The target is peroxynitrite isomerase 1 from Actinomycetota.

Target sequence: MVAPVPLHPDVVALAPLLGVWVGEGTGEYPTVPSFAYTEEITFGHVGKPFLSYVQRTRAADDGRPLHSETGYVRSPAPHCVEWILAHPTGITEILEGILERIVTGEGDTLRIDVESTAVGRSASAKEVSAVGRTIELAGDTLTYSVRMAAVGMPLQHHLSAVLHRA

Starting minibinder: GSAEFTESELAEIDELFNAMIEEAESSGSSGSSSSDRGFRALLRFVQRFARRNGLSASEARAALRRLFRAFYARYDRYRRRRYFDDDDSQ

In silico complex, binder last:
């Protein structure tokens, strides 16, 4: 007999994120050509007051690996979200913001809207000074956008994607 | 720099934060939809503040995020007192 580990009460509002999400996105930034990618995101838990988060992307044209990141999502108070991330490019992000449930005639939408309160950089990492992320989840569709201030550019749109529950 | 809250707005924010804490205490994990009244009032407060100061949609959301950081700090202090029952030790 196998019993699943119960979800910690602090993160019950985040439960719709759990699982594997696959989809496609696009990237833009003033300093690089626009690009398209495929993506896999996994949210998991071990019954503690956080979710695990793992993500990777591949170029849409030839499938080469592009980016990955990993971290944790927390909700230590009602309607609050923390997202702690590490990137293999030498960047860390602490993002904080809001969690809300938007009730519609079609069902509920979970919305997460966070901005960086700290961005860490190794000595060799490129300059990233601020990040913002908006995630919306409705049923089996997860969409997100990422805003970034980097390499002398002000905070502006960088990535967006649509993913579906695998 | 940033737009400032008036004294009456700060008092309203205090009341909203206290309401949100009370809602969390009374509703538990399953919470009824009525348990969100304080949260909804905070959202309306931010809309009024944004209108008064001519803030863009993105500026209004930034203001809301700043308020939620303040709420989190208050809620965290509240939970620490409740969990440890006593904070008069060093």
């Amino acid at each position: 007999m196998v019993a699943p580990v119960p979800l910690h009460p602090d993160v019950v509002a985040l439960a719709p994120l759990l699982g594997v999400w696959v989809g496609e996105g696009t990237g833009e930034y003033p300093t690089v050509p626009s690009f398209a990618y495929t993506e896999e995101i996994t949210f998991g838990h071990v019954g503690k007051p956080f979710l695990s988060y793992v993500q990777r992307t591949r170029a849409a044209d030839d499938g080469r690996p592009l980016h990955s990141e990993t971290g944790y999502v927390r909700s230590p108070a009602p309607h609050c979200v923390e997202w702690i991330l590490a990137h293999p490019t030498g960047i860390t992000e602490i993002l904080e913001g809001i969690l809300e449930r938007i009730v519609t005639g079609e069902g509920d939408t979970l919305r997460i809207d966070v901005e960086s309160t700290a961005v860490g950089r190794s000595a060799s990492a490129k300059e990233v000074s601020a990040v913002g992320r908006t995630i919306e989840l409705a049923g089996d569709t997860l969409t997100y956008s990422v805003r970034m201030a980097a390499v002398g550019m002000p905070l502006q749109h960088h990535l967006s994607a649509v993913l579906h529950r695998a | 720099g940033s737009a400032e809250f008036t004294e009456s707005e700060l008092a309203e924010i205090d009341e909203l934060f206290n309401a949100m804490i009370e809602e969390a205490e009374s509703s538990g994990s399953s919470g009824s939809s009525s348990s969100d009244r304080g949260f909804r009032a905070l959202l309306r407060f931010v809309q009024r503040f944004a209108r008064r100061n001519g803030l863009s949609a993105s500026e209004a959301r930034a203001a809301l995020r700043r308020l939620f950081r303040a709420f989190y700090a208050r809620y965290d202090r509240y939970r620490r007192r409740r969990y440890f029952d006593d904070d008069d030790s060093q």

All structures and binding effects here are computed predictions, not experimental measurements.

Design 1 makes the swaps E23A, A24Q and G31F. Of the old binder residues, only Ala24 touches the target, at Pro78. Predicted binding is essentially unchanged, so the starting sequence stays. Gln24 keeps that contact, and Phe31, in a binder loop, settles among target Ala13, His79, Leu99 and their neighbors. These added contacts bring no apparent gain.

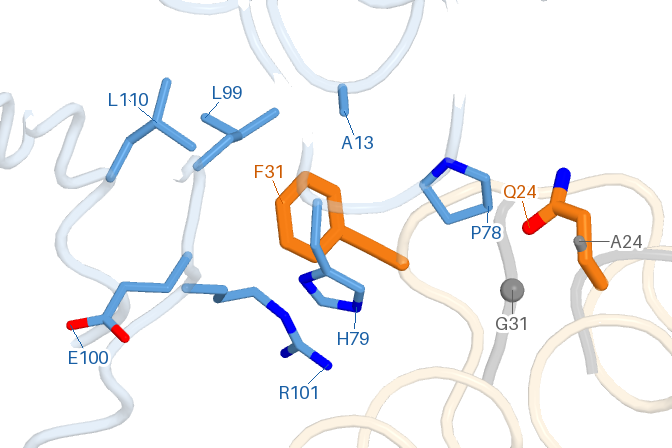
G31F and A24Q (old side chains gray, new orange) near target Pro78, His79 and Arg101 (blue). Throughout, dashed lines are the polar contacts of just the one model drawn; the text goes by what most predictions agree on, which may be fewer bonds.

Design 2 tries R69E, F71Y and Y75F in binder helix 3. Arg69 forms a salt bridge with target Glu96, while both rings rest on target Ala77 and Pro78. The set is expected to hurt. No reliable pose emerges, though repulsion between the two glutamates is plausible.

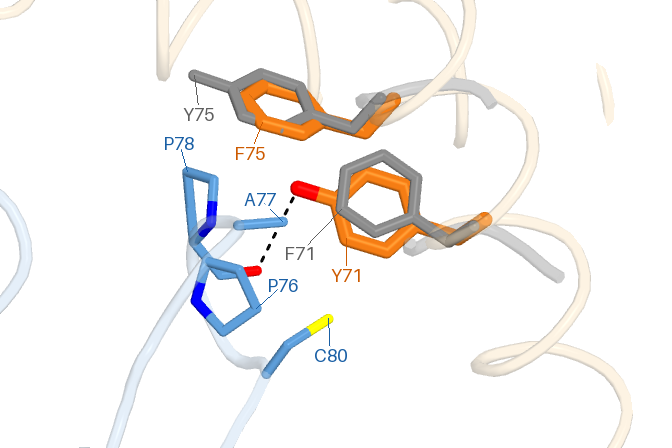
F71Y and Y75F beside target Pro76, Ala77 and Pro78.

Design 3 combines S8E, G31F and Y72A. Ser8 and Gly31 have no lasting contacts, and Tyr72 lies against target Pro76 and Ala77. This is predicted to boost binding greatly, and all three swaps carry forward. Ala72 meets target Cys80, while Phe31 nestles against target Ala13, Pro78, His79 and Leu99, with a backbone hydrogen bond to Arg101. Since G31F also appeared in the neutral design 1, relief of crowding at binder position 72 may matter, but no swap is isolated.

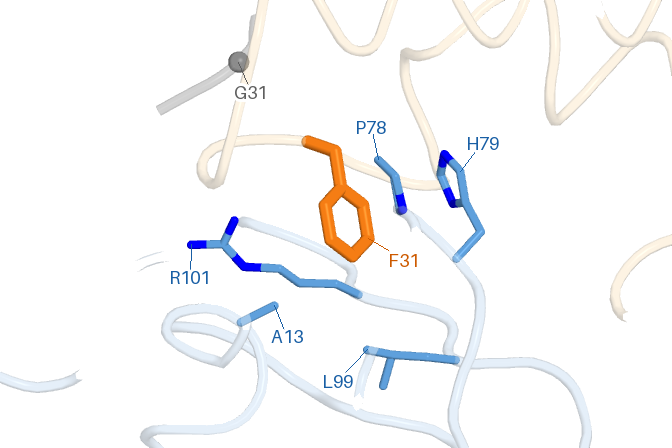
G31F among target Ala13, Pro78, His79, Leu99 and Arg101.

Design 4 adds S30P, F68A, D76Q and F84G. Phe68 covers target His79, Cys80 and Ile98, Ser30 grazes target Arg101, and the other two lack stable partners. Predicted binding is improved, making this the best design so far. Gln76 lies against target Pro76 and hydrogen-bonds to its backbone, while Pro30 and Ala68 make only glancing contact. The new bond and reduced bulk may together seat helix 3 better.

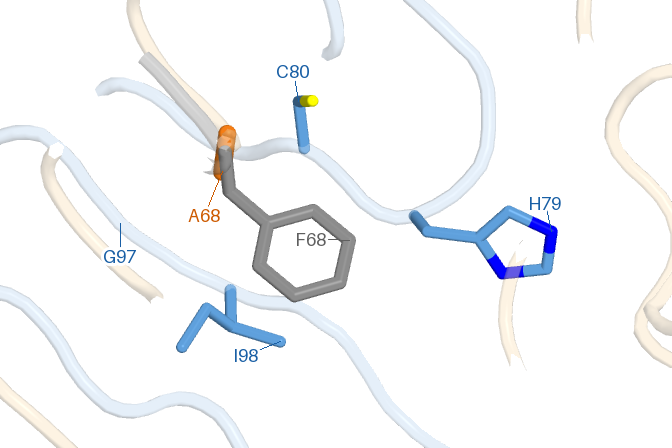
F68A facing target His79, Cys80, Gly97 and Ile98.

Design 5 applies A24I, R61H and A72Y to design 4. Ala24 brushes target Pro78, Arg61 pairs with target Glu100 and Asp113, and Ala72 fits against target Pro76 and Cys80. The combination is predicted to be strongly deleterious. His61 touches target Ile98 and Asp113 without forming salt bridges, and Tyr72 regains its original contacts. Lost charge pairing and renewed bulk are both suspects.

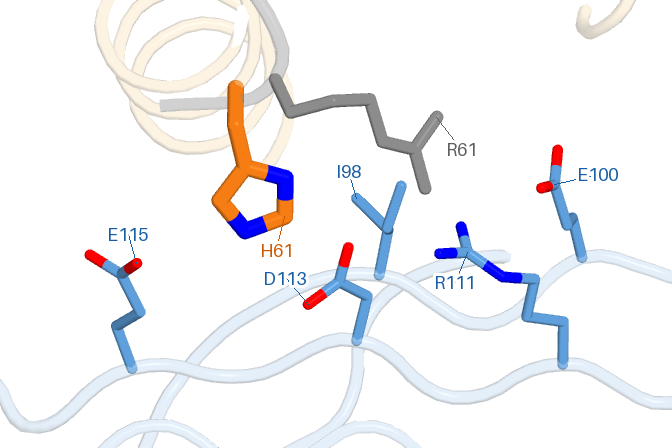
R61H near target Ile98, Glu100 and Asp113.

Design 6, also built on design 4, carries F31L, Q76F and Q90H. Phe31 by now rests on target Asp10, Ser75, Ala77 and Pro78, Gln76 bonds to target Pro76, and Gln90 is free. Predicted binding is reduced. Leu31 shifts to target Val12, Phe76 finds no partner, and His90 skims target Lys48. Losing the loop's ring or the amide's hydrogen bond could explain it.

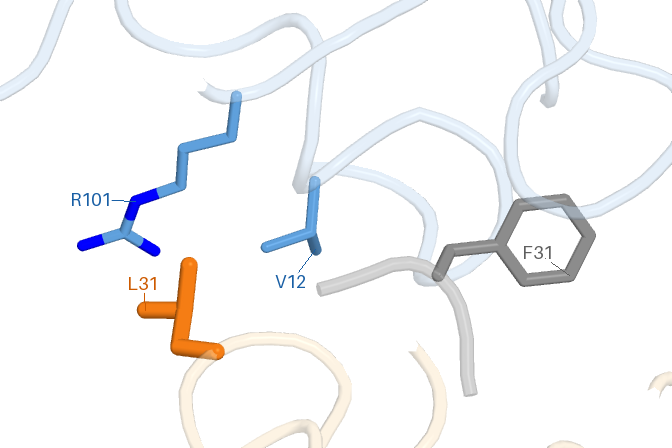
F31L with target Val12 and Arg101.

In design 7 the swaps are A68G, R69G and Q76H. Ala68 lightly touches target Cys80, Gly97 and Ile98, Arg69 lies along target Glu96 and Thr117, and Gln76 holds target Pro76. They are expected to hurt badly. Gly69 and His76 disengage, and binder Arg61 loses its salt bridges. Adjacent glycines probably also destabilize the helix.

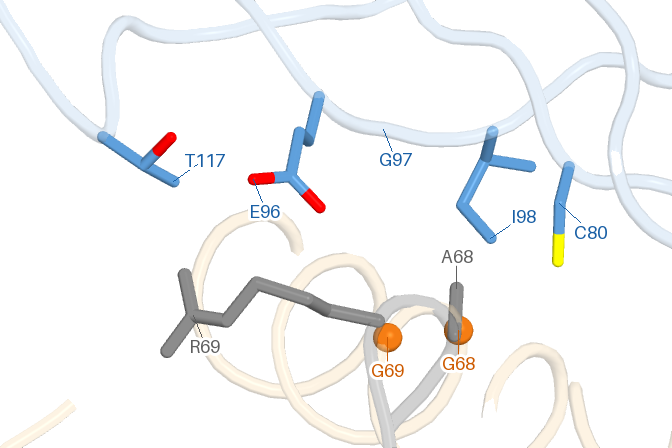
A68G and R69G opposite target Cys80, Glu96, Ile98 and Thr117.

Design 8 introduces L64F, F71I and D87E. Leu64 contacts target Ile98, Phe71 contacts target Ala77, and Asp87 grazes target His8 and Pro49. Predicted binding is sharply reduced. Phe64 keeps the leucine's partner, but Ile71 hardly reaches its own, and binder Arg61's salt bridges disappear. The larger residue at 64 may displace the helix.

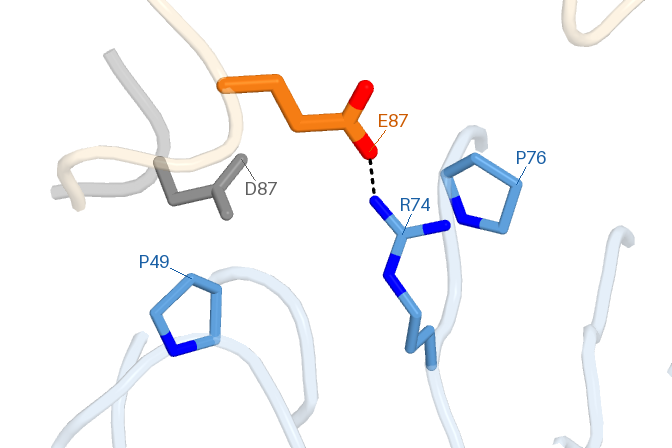
D87E near target Pro49, Arg74 and Pro76.

Design 9 tests S33Q, S35A and R69E. Ser33 hydrogen-bonds to target Arg101, Ser35 makes a backbone hydrogen bond with target His79, and Arg69 leans on target Glu96 and Thr117. This is predicted to diminish binding. Both loop bonds vanish, and Glu69 puts a negative charge beside target Glu96. Either change could be responsible.

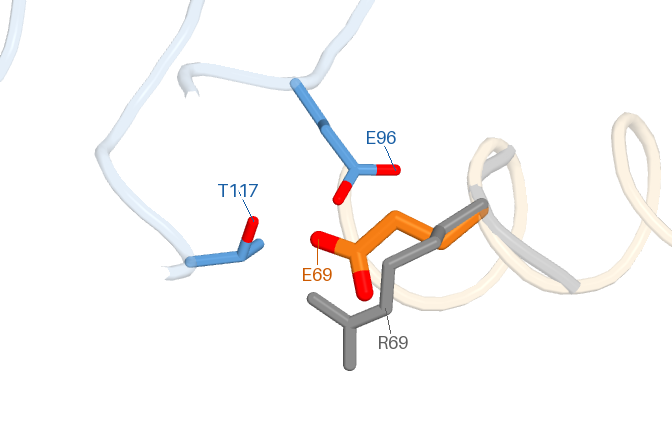
R69E beside target Glu96 and Thr117.

Design 10 brings A72I, R79Q and D88Q. Ala72 sits against target Pro76 and Cys80, Arg79 forms a salt bridge with target Asp10, and Asp88 has no regular partner. The result is predicted to be deleterious. Ile72 additionally reaches target Ala77, but the salt bridge and binder Gln76's hydrogen bond are lost, which likely outweighs the extra packing.

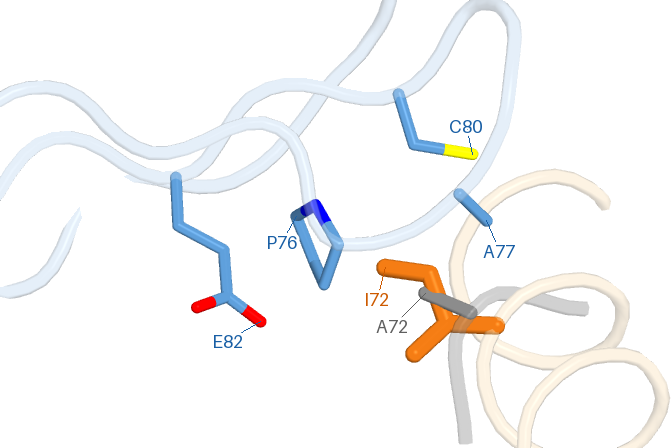
A72I against target Pro76, Ala77 and Cys80.

Design 11 makes L64K, A68P and Y75F. Leu64 rests on target Ile98, Ala68 skims the same patch, and Tyr75 covers target Ala77 and Pro78. Predicted binding is greatly reduced. Lys64 pairs with target Glu100, which binder Arg61 gives up, and comes near the like-charged target Arg111. Phe75 keeps the tyrosine's contacts. Pro68 meets target Ile98, but a mid-helix proline probably distorts the backbone.

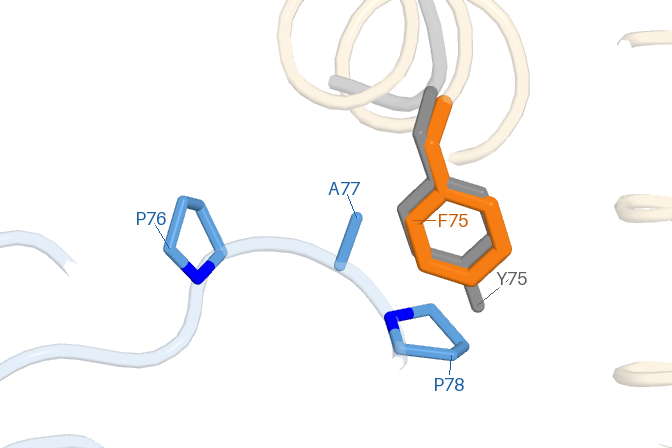
Y75F over target Pro76, Ala77 and Pro78.

Design 12 uses F31G, R69T and Y75V. Both old rings touch target Ala77 and Pro78, and Arg69 reaches target Glu96 and Thr117. These swaps are expected to hurt. Gly31 lets go entirely, Thr69 just brushes target Glu96, and Val75 retains only target Ala77. The smaller residues seem to cover too little surface.

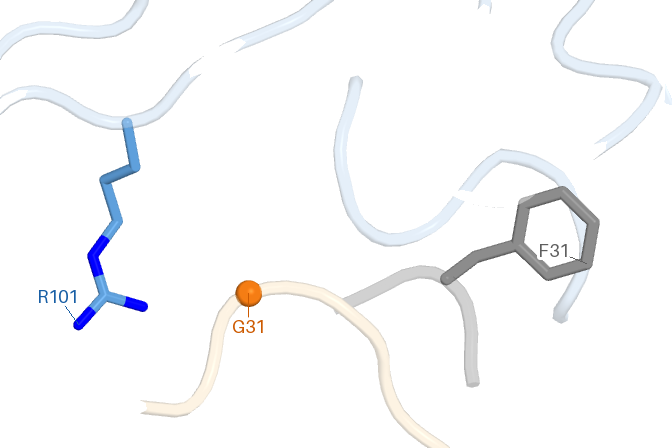
F31G with target Arg101.

Design 13 groups D36E, F39Y, R69E and Y75F. In helix 2, Asp36 grazes target His79 and Phe39 sits on target His79 and Ile98, while Arg69 and Tyr75 start with the contacts just described. This is predicted to diminish binding markedly. Tyr39 gains a hydrogen bond to target Glu100, but Glu69 again faces target Glu96. Repulsion there would fit designs 2 and 9 too.

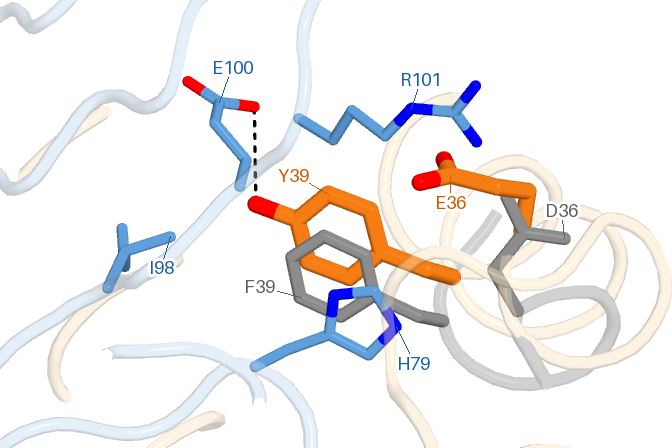
F39Y and D36E near target His79, Ile98, Glu100 and Arg101.

Design 14 contains S33T, D36L, R69S and Y75K. The old residues' target partners include Arg101, His79, Glu96 and Pro78, respectively. The set is predicted to be highly deleterious. The model cannot place this binder reliably, so contacts offer no explanation, although lysine seems a poor match for an alanine and proline surface.

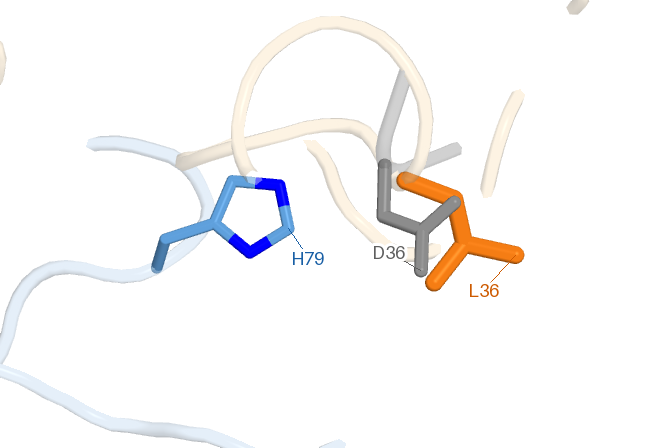
D36L, overlaid on the earlier pose, beside target His79.

Design 15 makes the swaps R61Y, Y75M and Q76I. Arg61 bridges target Glu100 and Asp113, while Tyr75 and Gln76 line the target's Pro76 to Pro78 loop. Predicted binding is reduced. Tyr61 touches target Ile98 and hydrogen-bonds to Glu100, and Met75 and Ile76 preserve the packing. That apparently cannot replace the salt bridges and the bond to the target backbone.

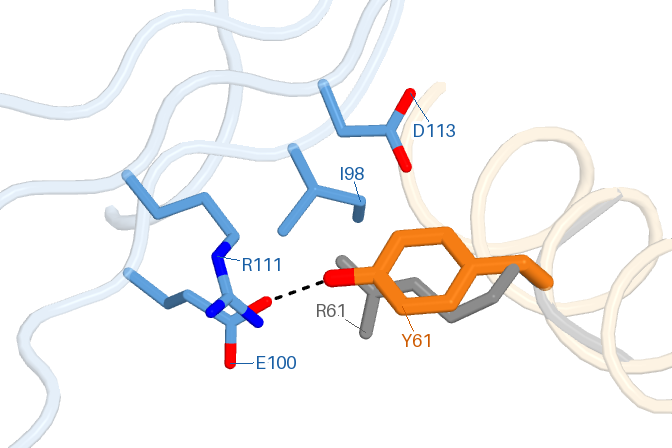
R61Y among target Ile98, Glu100, Arg111 and Asp113.

Design 16 tries D36A, F39I and A68E. Asp36 brushes target His79, Phe39 contacts target His79 and Ile98, and Ala68 just reaches target Cys80, Gly97 and Ile98. This is expected to hurt substantially. With no dependable pose the cause is uncertain, but burying glutamate against that largely nonpolar patch would probably be costly.

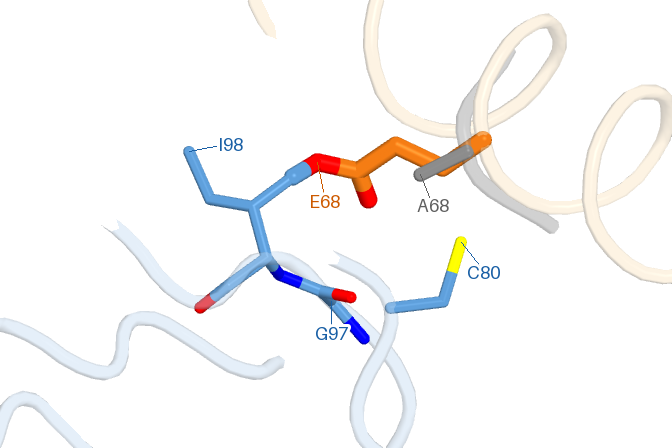
A68E facing target Cys80, Gly97 and Ile98.

Design 17 combines F31V, S33E, R79Y and D88L. Phe31 lies between target Asp10 and the Pro78 loop, Ser33 bonds to target Arg101, Arg79 pairs with target Asp10, and Asp88 is free. The swaps are predicted to diminish binding. Glu33 forms a salt bridge with target Arg101, but Val31 and Tyr79 lose contact, seemingly the larger effect.

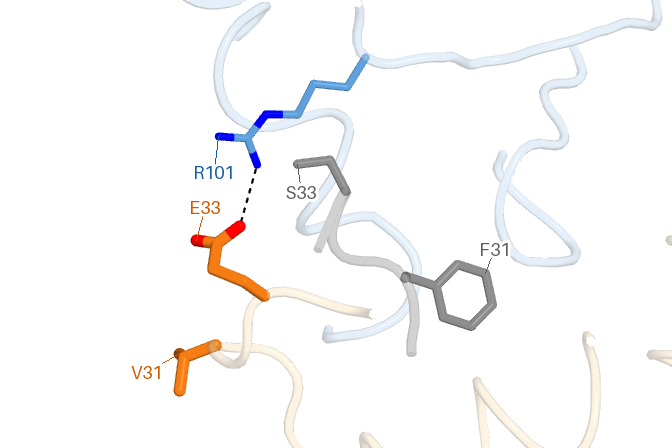
F31V and S33E with target Arg101.

The best overall is design 4, carrying S8E, S30P, G31F, F68A, Y72A, D76Q and F84G. Its interface is confidently modelled, and its predicted binding is much improved over the start.

Final sequence: GSAEFTEEELAEIDELFNAMIEEAESSGSPFSSSSDRGFRALLRFVQRFARRNGLSASEARAALRRLARAFAARYQRYRRRRYGDDDDSQ

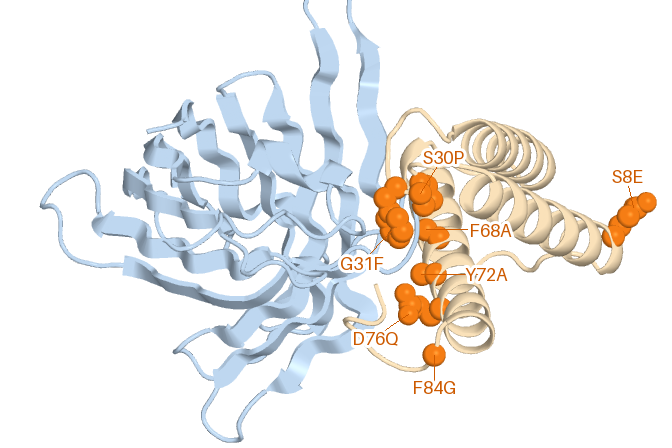
The final complex, with the target pale blue, the binder pale orange and changed side chains as orange spheres.

The predictions favor a helix laid across the target's Pro76 to Cys80 loop and Ile98, flanked by arginines that meet acidic residues. Binder Arg61 pairs with target Glu100 and Asp113, binder Arg65 with target Asp113 and Glu115, and binder Arg79 with target Asp10, while binder Arg69 lies along target Glu96. Between them, the favored binder has leucine at 64, alanines at 68 and 72, aromatic rings at 39, 71 and 75, and a glutamine at 76 that bonds to the target backbone. Its loop contributes Phe31 for packing and Ser33 and Ser35 for hydrogen bonds.

They disfavor an acid at binder position 69, glycine, proline or glutamate at 68, bulk at 72, and giving up the Phe31 ring or the arginine salt bridges. Because the swaps always come in groups, each of these preferences is an inference.